# Substitutions in a minibinder against a DUF4351 protein

The target is a DUF4351 domain-containing protein from Cyanophyceae, possibly just one domain of it.

Target sequence: MYVLDIPLIQQIMRWDMTVLRESPWYEEILKEGLQQGLQQGEQQGLQQGLQQGLQQGLQQGLQQGESVLVLRQLTKRFGEIEFSITQKIQKLPTTKLEILGESLLDFSQLQDLIDWLEVH

The starting design is a helical minibinder of 92 residues: SREELVKEVAEVAMKILKKAGNPEEAAEEQSKFLEKIKSKSLEDQELAVFLLIYALIGLKKISKDPIKRKNLSKLIEELKEVRREIEEAMAQ

This is the structural model for those sequences.
Amino acid sequence: MYVLDIPLIQQIMRWDMTVLRESPWYEEILKEGLQQGLQQGEQQGLQQGLQQGLQQGLQQGLQQGESVLVLRQLTKRFGEIEFSITQKIQKLPTTKLEILGESLLDFSQLQDLIDWLEVH
Amino acid sequence: SREELVKEVAEVAMKILKKAGNPEEAAEEQSKFLEKIKSKSLEDQELAVFLLIYALIGLKKISKDPIKRKNLSKLIEELKEVRREIEEAMAQ
Repeated sequence: MYVLDIPLIQQIMRWDMTVLRESPWYEEILKEGLQQGLQQGEQQGLQQGLQQGLQQGLQQGLQQGESVLVLRQLTKRFGEIEFSITQKIQKLPTTKLEILGESLLDFSQLQDLIDWLEVH
Repeated sequence: SREELVKEVAEVAMKILKKAGNPEEAAEEQSKFLEKIKSKSLEDQELAVFLLIYALIGLKKISKDPIKRKNLSKLIEELKEVRREIEEAMAQ
């Protein structure tokens, strides 16, 4: 297994640093290394931001889409639903919307929905 | 399954973002997805469109390129119209 000896490398660089630092080539090497490091850091930050933005968007899209589907199913079964009840359903997290989507199959009347919302 | 749909939409959203510098290429990618989901139930089509709308909104918030942001906005508005068409078809 080959392992770089970082302290040895640092000693070698320190020993020649006076000559190397006064060279026009040394300043160009530092500029190139800094530019590459900033570019890599910017790309990693953008990639992480895109992943987070995509995940948050998908989570919100899922919550919105599922609330619309549940409300459509409830409206088909029980007719128009009171606005205050609709607002409660639209604010449910996705996990509870999924439970409601399954539970509504067993509802016989609108009171079952009201009772469900009071305990969830 | 819903997990498969979410993964598919995530992949399409990234393809659209990659192509968003060219409005015709980005629109073509979106159109291919919309044609692909036609085989699904109207409910699944609506969910897919909701997912893509919000995925593109989330990506637009991070994107700094004004050309990409403009083209994503146009695509998002087109998807909102597609969702309304699906909703109308369900009502009939």

Binder helices 1 and 3 lie along a helical stretch of the target rich in leucine and glycine. Helix 3 runs from target G49 to R72, helix 1 helps cover target L50, L54 and L58, and helix 4 reaches target R72.

Structures and outcomes alike are computed: a prediction, not an assay, decides how each variant fares. Each is built from the best design so far, the working design, and compared with it. Residues belong to the binder unless marked as the target's.

## L51N+L59I+E87D

L51 rests on target L58, G61 and L62, L59 covers target L50 and L54, and E87 grazes target R72. One would expect this variant to bind far more weakly. No reliable pose emerges. A polar asparagine among leucines is a plausible cost, though simultaneous changes obscure the cause.

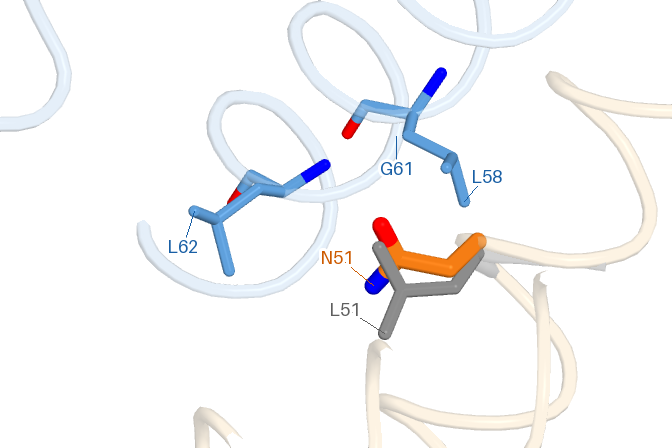
L51N overlaid on the earlier pose near target L58, G61 and L62, with the old side chain gray, the new one orange and target residues blue. Here and below, any dashes link polar atoms that lie close in one sampled model; only those that persist from model to model count as bonds in the text.

## V9T+L17A+L59G

V9 touches target L58, L17 meets target L50, and L59 spans target L50 and L54. Upon these substitutions, the complex is predicted to form far less readily. The model finds no convincing placement. All three remove hydrophobic surface, probably leaving the target's leucines poorly covered.

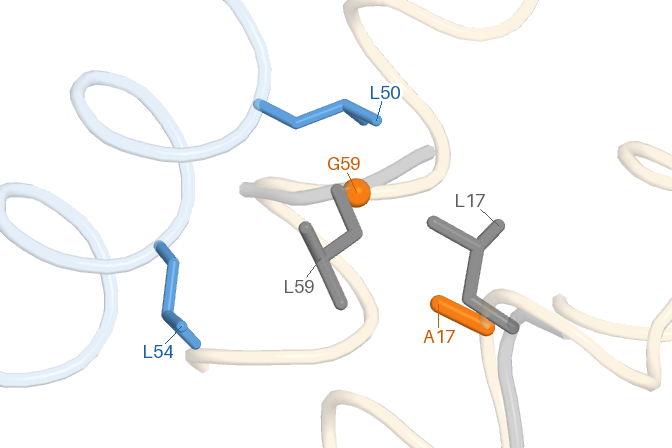
L59G and L17A overlaid on the earlier pose near target L50 and L54.

## R2L+A10I+L51I

R2 forms salt bridges with target E66 and E98 and leans on target L62. A10 brushes target L54 and L58, while L51 sits over target L58, G61 and L62. Honestly, this variant looks like a large step backward in the prediction. Its pose is uncertain. Lost charge pairing or crowding by the isoleucines could be responsible.

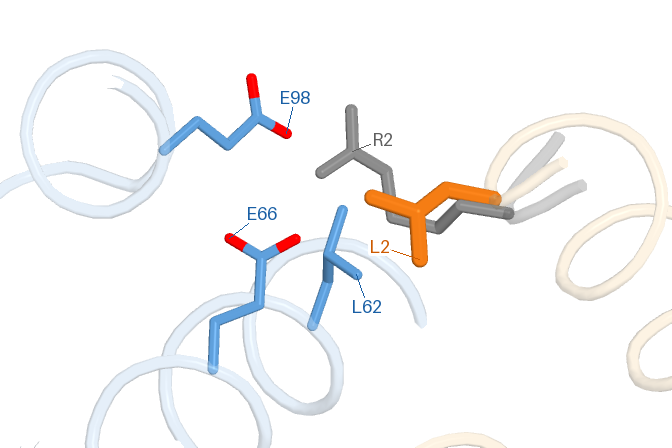
R2L overlaid on the earlier pose near target L62, E66 and E98.

## V9L+L17V+E87M

V9 and L17 contact target L58 and L50 respectively, and E87 lies at the edge of target R72. One would expect weaker binding from this variant. The binder shifts position: L9 only grazes target L54, V17 has no stable contact, and M87 meets target T18 and E22. Keeping helix 1 hydrophobic may not suffice when side-chain shapes change.

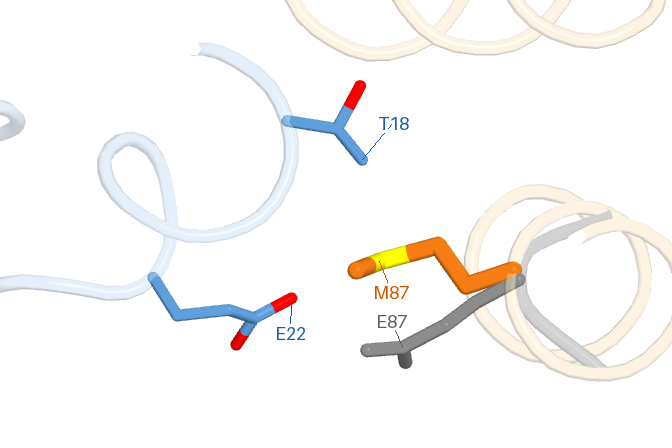
E87M near target T18 and E22, with the old binder overlaid on the new pose.

## L51V

L51 lies against target L58, G61 and L62. With valine here, the complex is predicted to form more readily. V51 keeps both leucine contacts but leaves target G61, and E87 gains a salt bridge with target R72. A shorter hydrophobic side chain probably lets the helices settle together more comfortably. This variant becomes the working design.

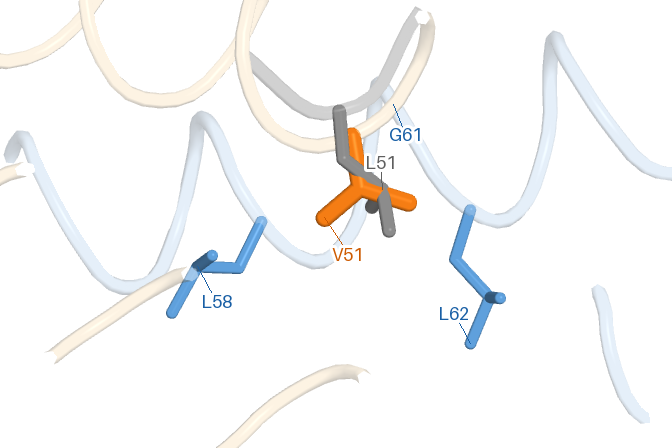
L51V beside target L58, G61 and L62.

## Y54A

Y54 lies across target G57, Q60, G61 and Q64. The modelled alanine variant looks like a major setback. The binder adopts another pose, with A54 against target L30. Glycines have no side chain and leave a shallow, open patch on a helix, which a flat ring can cover and a methyl group probably cannot.

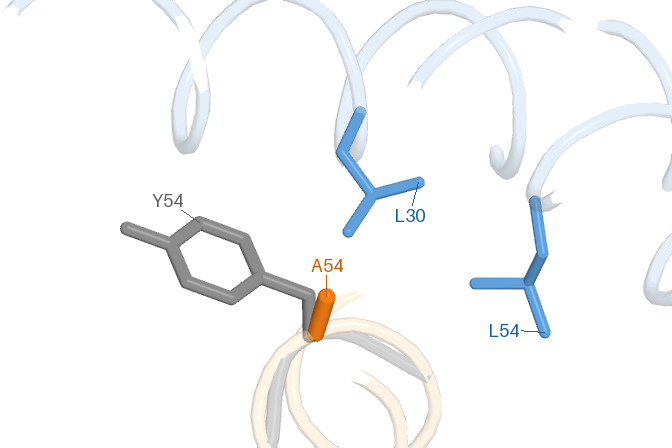
Y54A with target L30 and L54, the old binder overlaid on the new pose.

## L59V

L59 bridges target L50 and L54. One would expect the valine variant to bind more weakly. V59 still touches both leucines, so the list of partners does not explain the loss; its shorter reach may give looser packing. The same swap that helps at position 51 hurts here.

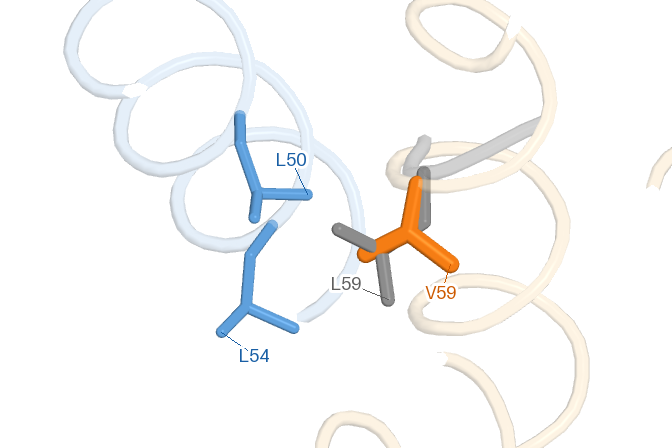
L59V beside target L50 and L54.

## A10S+E43D+F50Y

A10 contacts target L58, E43 contacts target L69, and F50 covers target Q64, G65 and V68. Upon these substitutions, the complex is predicted to form more readily.

S10 only brushes target L54 and L58, Y50 keeps the ring's partners, and D43 retains target L69 while adding a salt bridge to target R72. That arginine loses its bridge with E87, but also its repulsive neighbor R83. A better charge arrangement may contribute, though no substitution can be credited alone. All three enter the working design.

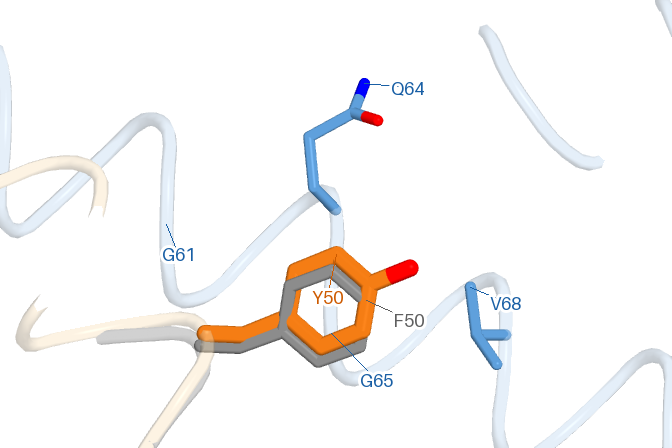
F50Y beside target G61, Q64, G65 and V68.

## D43W+E46D+L47F

D43 and E46 both pair with target R72. D43 also touches target L69, and L47 nestles among target L62, G65, E66 and L69. Honestly, the prediction makes this variant look far worse. It has no dependable pose. Two bulky rings may crowd the interface while one acid disappears and the other shortens.

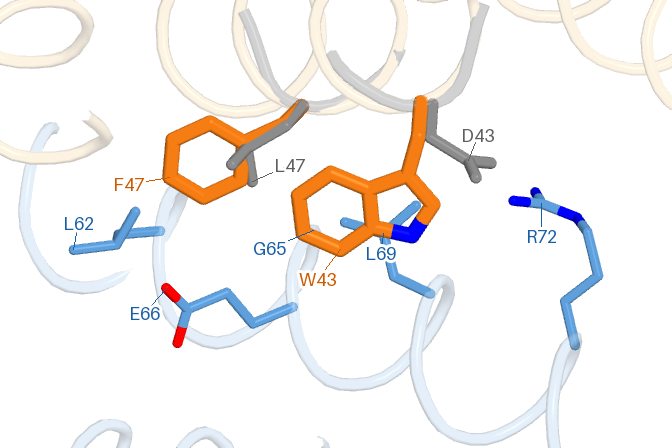
L47F and D43W overlaid on the earlier pose near target L62, G65, E66, L69 and R72.

## A13G+D43N+A55K

A13 grazes target L54, D43 engages target L69 and R72, and A55 sits against target L58. One would expect much weaker binding. The model cannot place the binder with confidence. A long, charged lysine seems ill suited to alanine's hydrophobic niche, although neutralizing D43 or loosening helix 1 with glycine could also matter.

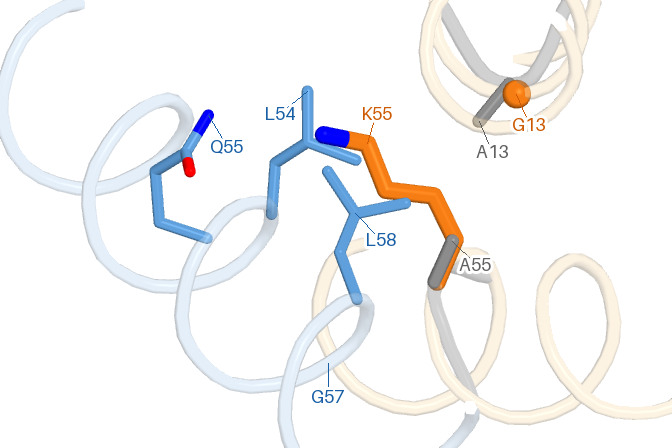
A55K and A13G overlaid on the earlier pose near target L54, Q55, G57 and L58.

## D43N+L47H+L59A

D43 meets target L69 and R72, L47 lies between target L62 and L69, and L59 covers target L50 and L54. After these changes, the complex is predicted to form much less readily. No clear arrangement appears, perhaps because hydrophobic packing suffers at both ends of helix 3's contact surface.

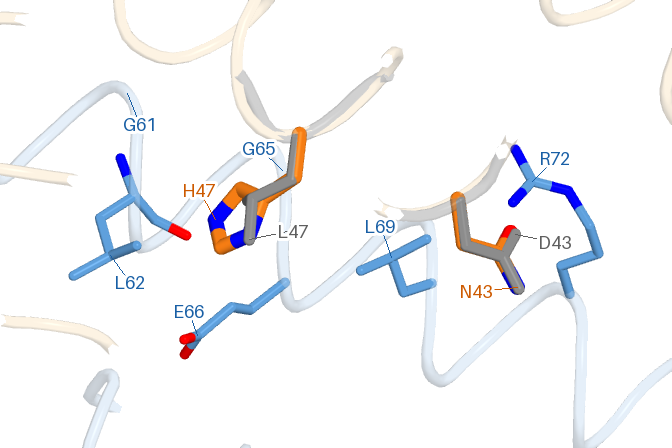
L47H and D43N overlaid on the earlier pose near target L62, G65, L69 and R72.

## V9Y+G58S+I62W

V9 rests on target L58, binder G58 skims target G53 and L54, and I62 contacts target G49 and L50. In the model, this variant looks like a long step backward. Its placement is unresolved. Every substitution adds volume, which may hold the helices apart.

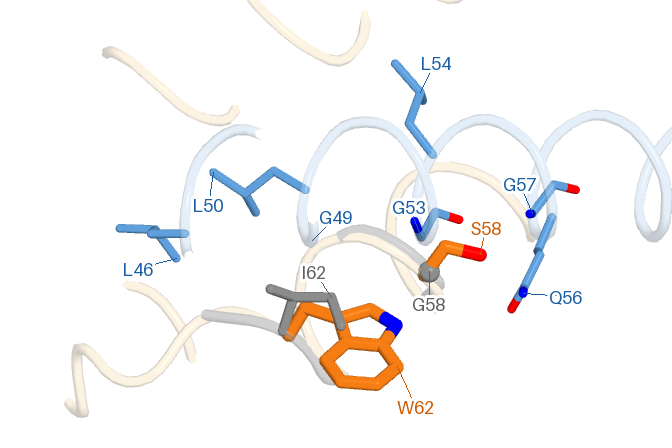
I62W and G58S overlaid on the earlier pose near target G49, L50, G53 and L54.

## E46R+G58L+L59I

E46 pairs with target R72, G58 lies close to target G53 and L54, and L59 touches target L50 and L54. One would expect this variant to bind far less tightly. There is no trustworthy pose. Arginine would face a like charge, and leucine may not fit where glycine allows close approach.

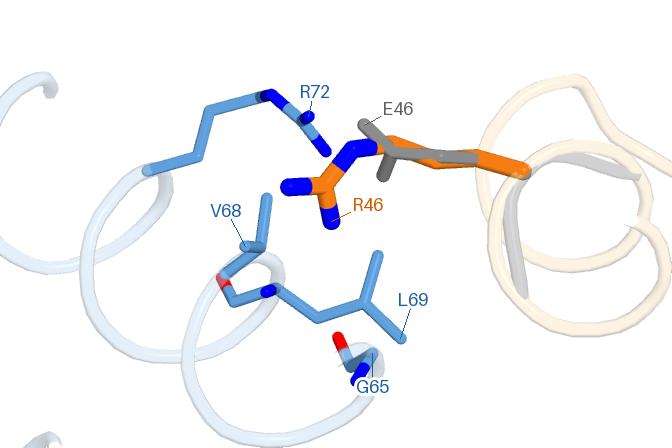
E46R overlaid on the earlier pose near target G65, V68, L69 and R72.

## V51T+G58Y+L59Y

V51 contacts target L58 and L62, G58 grazes target G53 and L54, and L59 lies on target L50 and L54. With these substitutions, the complex is predicted to form far less readily. The binder finds no settled position. Adjacent tyrosines probably overfill the space, while threonine brings a hydroxyl into a hydrophobic site.

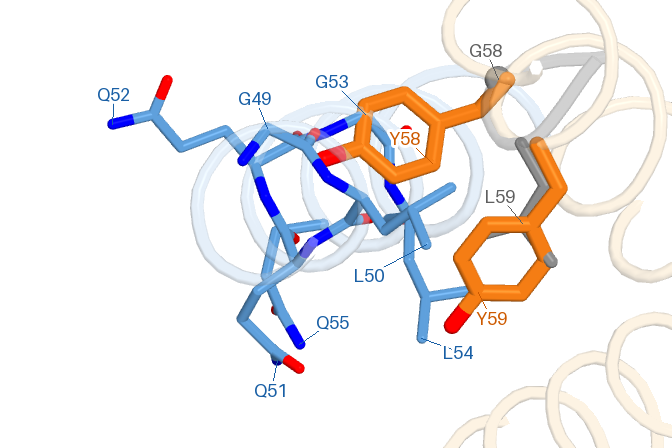
L59Y and G58Y overlaid on the earlier pose near target G49, L50, G53 and L54.

## S10H+E87M+M90L

S10 brushes target L54 and L58. E87 lightly touches target R72, and M90 lies against it. Honestly, the computed result looks much worse. H10 now presses on both leucines, and M87 and L90 keep their predecessors' contacts, but L47 loses target L62 and L59 loses target L50. Histidine may act as a wedge, gaining local contact at helix 3's expense.

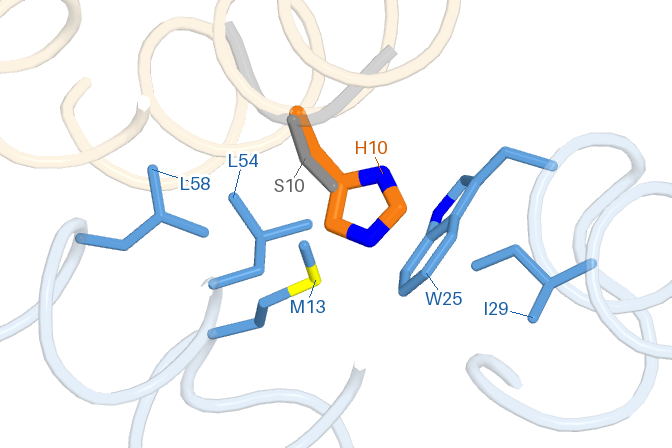
S10H near target L54 and L58, with the old binder overlaid on the new pose.

## S31A+I62Q+M90Y

S31, in helix 2, has no lasting target contact. I62 meets target G49 and L50, and M90 meets target R72. One would expect this variant to bind more tightly.

A31 stays out of contact, Q62 keeps isoleucine's partners, and Y90 both lies against target R72 and hydrogen-bonds to it. S10 settles onto target L58, while D43 loses its salt bridge. Tyrosine's broad ring and hydroxyl suit arginine and may explain the gain, but are not tested alone. The working design takes all three.

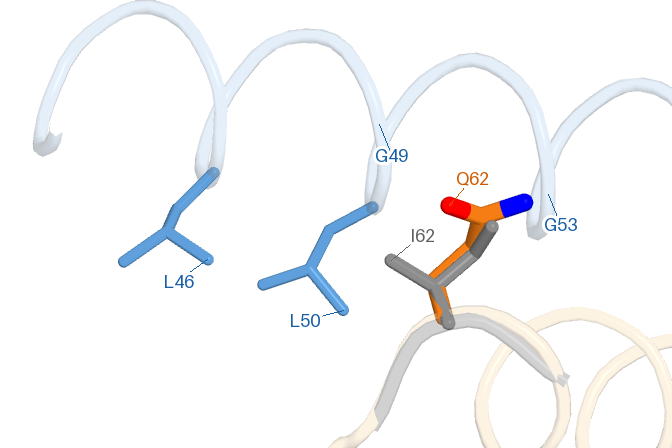
I62Q beside target L46, G49, L50 and G53.

## V9K+E46Q+Y54F

V9 touches target L58, E46 pairs with target R72, and Y54 covers target G57, Q60, G61 and Q64. Upon these changes, the complex is predicted to form less readily.

F54 keeps all of tyrosine's partners, and R2 gains packing against target L62 and E98. However, K9 only grazes target L58, S10 loses its hold there, and Q46 contacts target L69 without a salt bridge. These losses seem likelier causes than the missing hydroxyl.

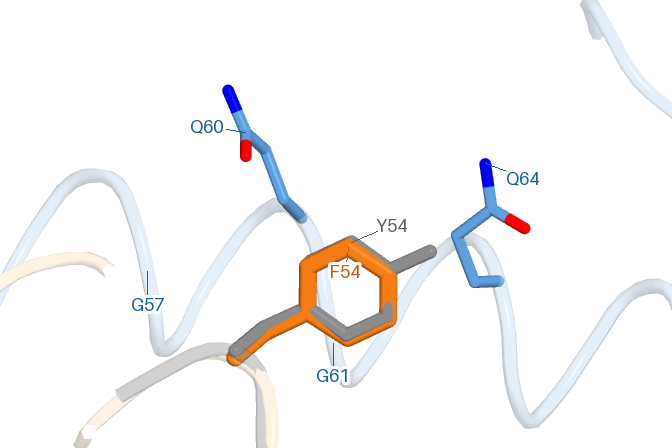
Y54F beside target G57, Q60, G61 and Q64.

## Y54L+A55S+Y90K

Y54 spans target G57 to Q64, A55 touches target L58, and Y90 hydrogen-bonds to target R72. As modelled, this variant looks like a severe setback. The pose changes: L54 meets target L30, S55 meets target L50, and K90 has no stable partner. The echo of Y54A suggests that the ring helps fix the binder's position.

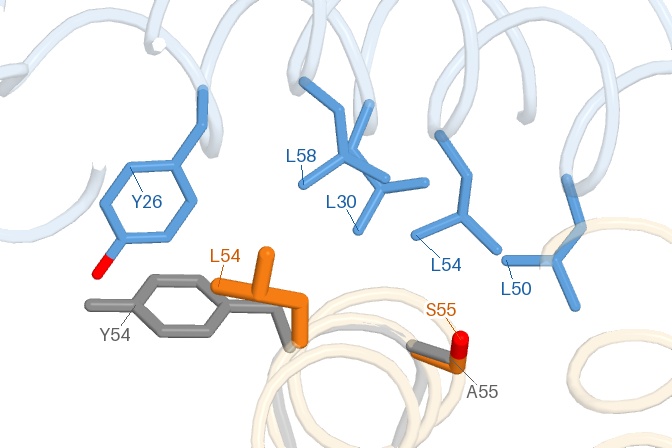
Y54L and A55S near target L30, L50, L54 and L58, with the old binder overlaid on the new pose.

## What the target wants

The best design carries A10S+S31A+E43D+F50Y+L51V+I62Q+M90Y. Its interface is modelled with confidence, and it is predicted to bind far better than the start.

Final sequence: SREELVKEVSEVAMKILKKAGNPEEAAEEQAKFLEKIKSKSLDDQELAVYVLIYALIGLKKQSKDPIKRKNLSKLIEELKEVRREIEEAYAQ

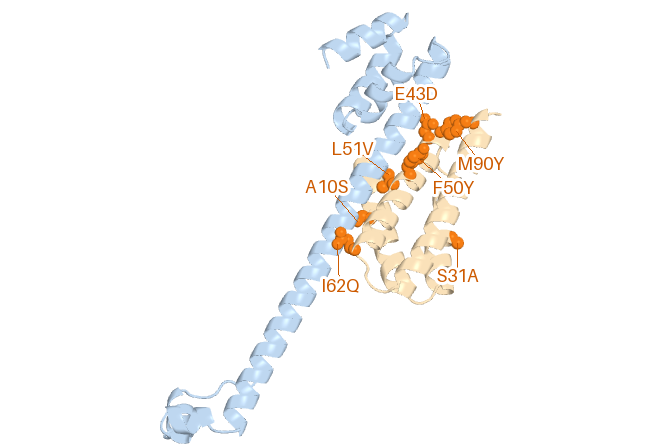
The final complex, with the target pale blue, the binder pale orange and side chains that differ from the start as orange spheres.

The predictions favor closely fitted hydrophobic cover for target L50, L54, L58 and L62. V6, V9, M14 and L17 supply it from helix 1, and L47, V51, A55 and L59 from helix 3. Single substitutions show that size matters, favoring valine over leucine at 51 and leucine over valine at 59.

Over the target's glycine patches, they favor aromatic rings at 50 and 54, with the stronger evidence at 54. At the margins, Q62 is accommodated by target G49 and L50, R2 pairs with target E66, and D43 rests on target L69. Target R72 appears best served by an acid at 46 and a tyrosine at 90.

The predictions argue against removing the ring at 54 and, less firmly because these changes come in groups, against bulk at 10, 55 and 58, polar side chains at 9, 47 and 51, and positive charge facing target R72.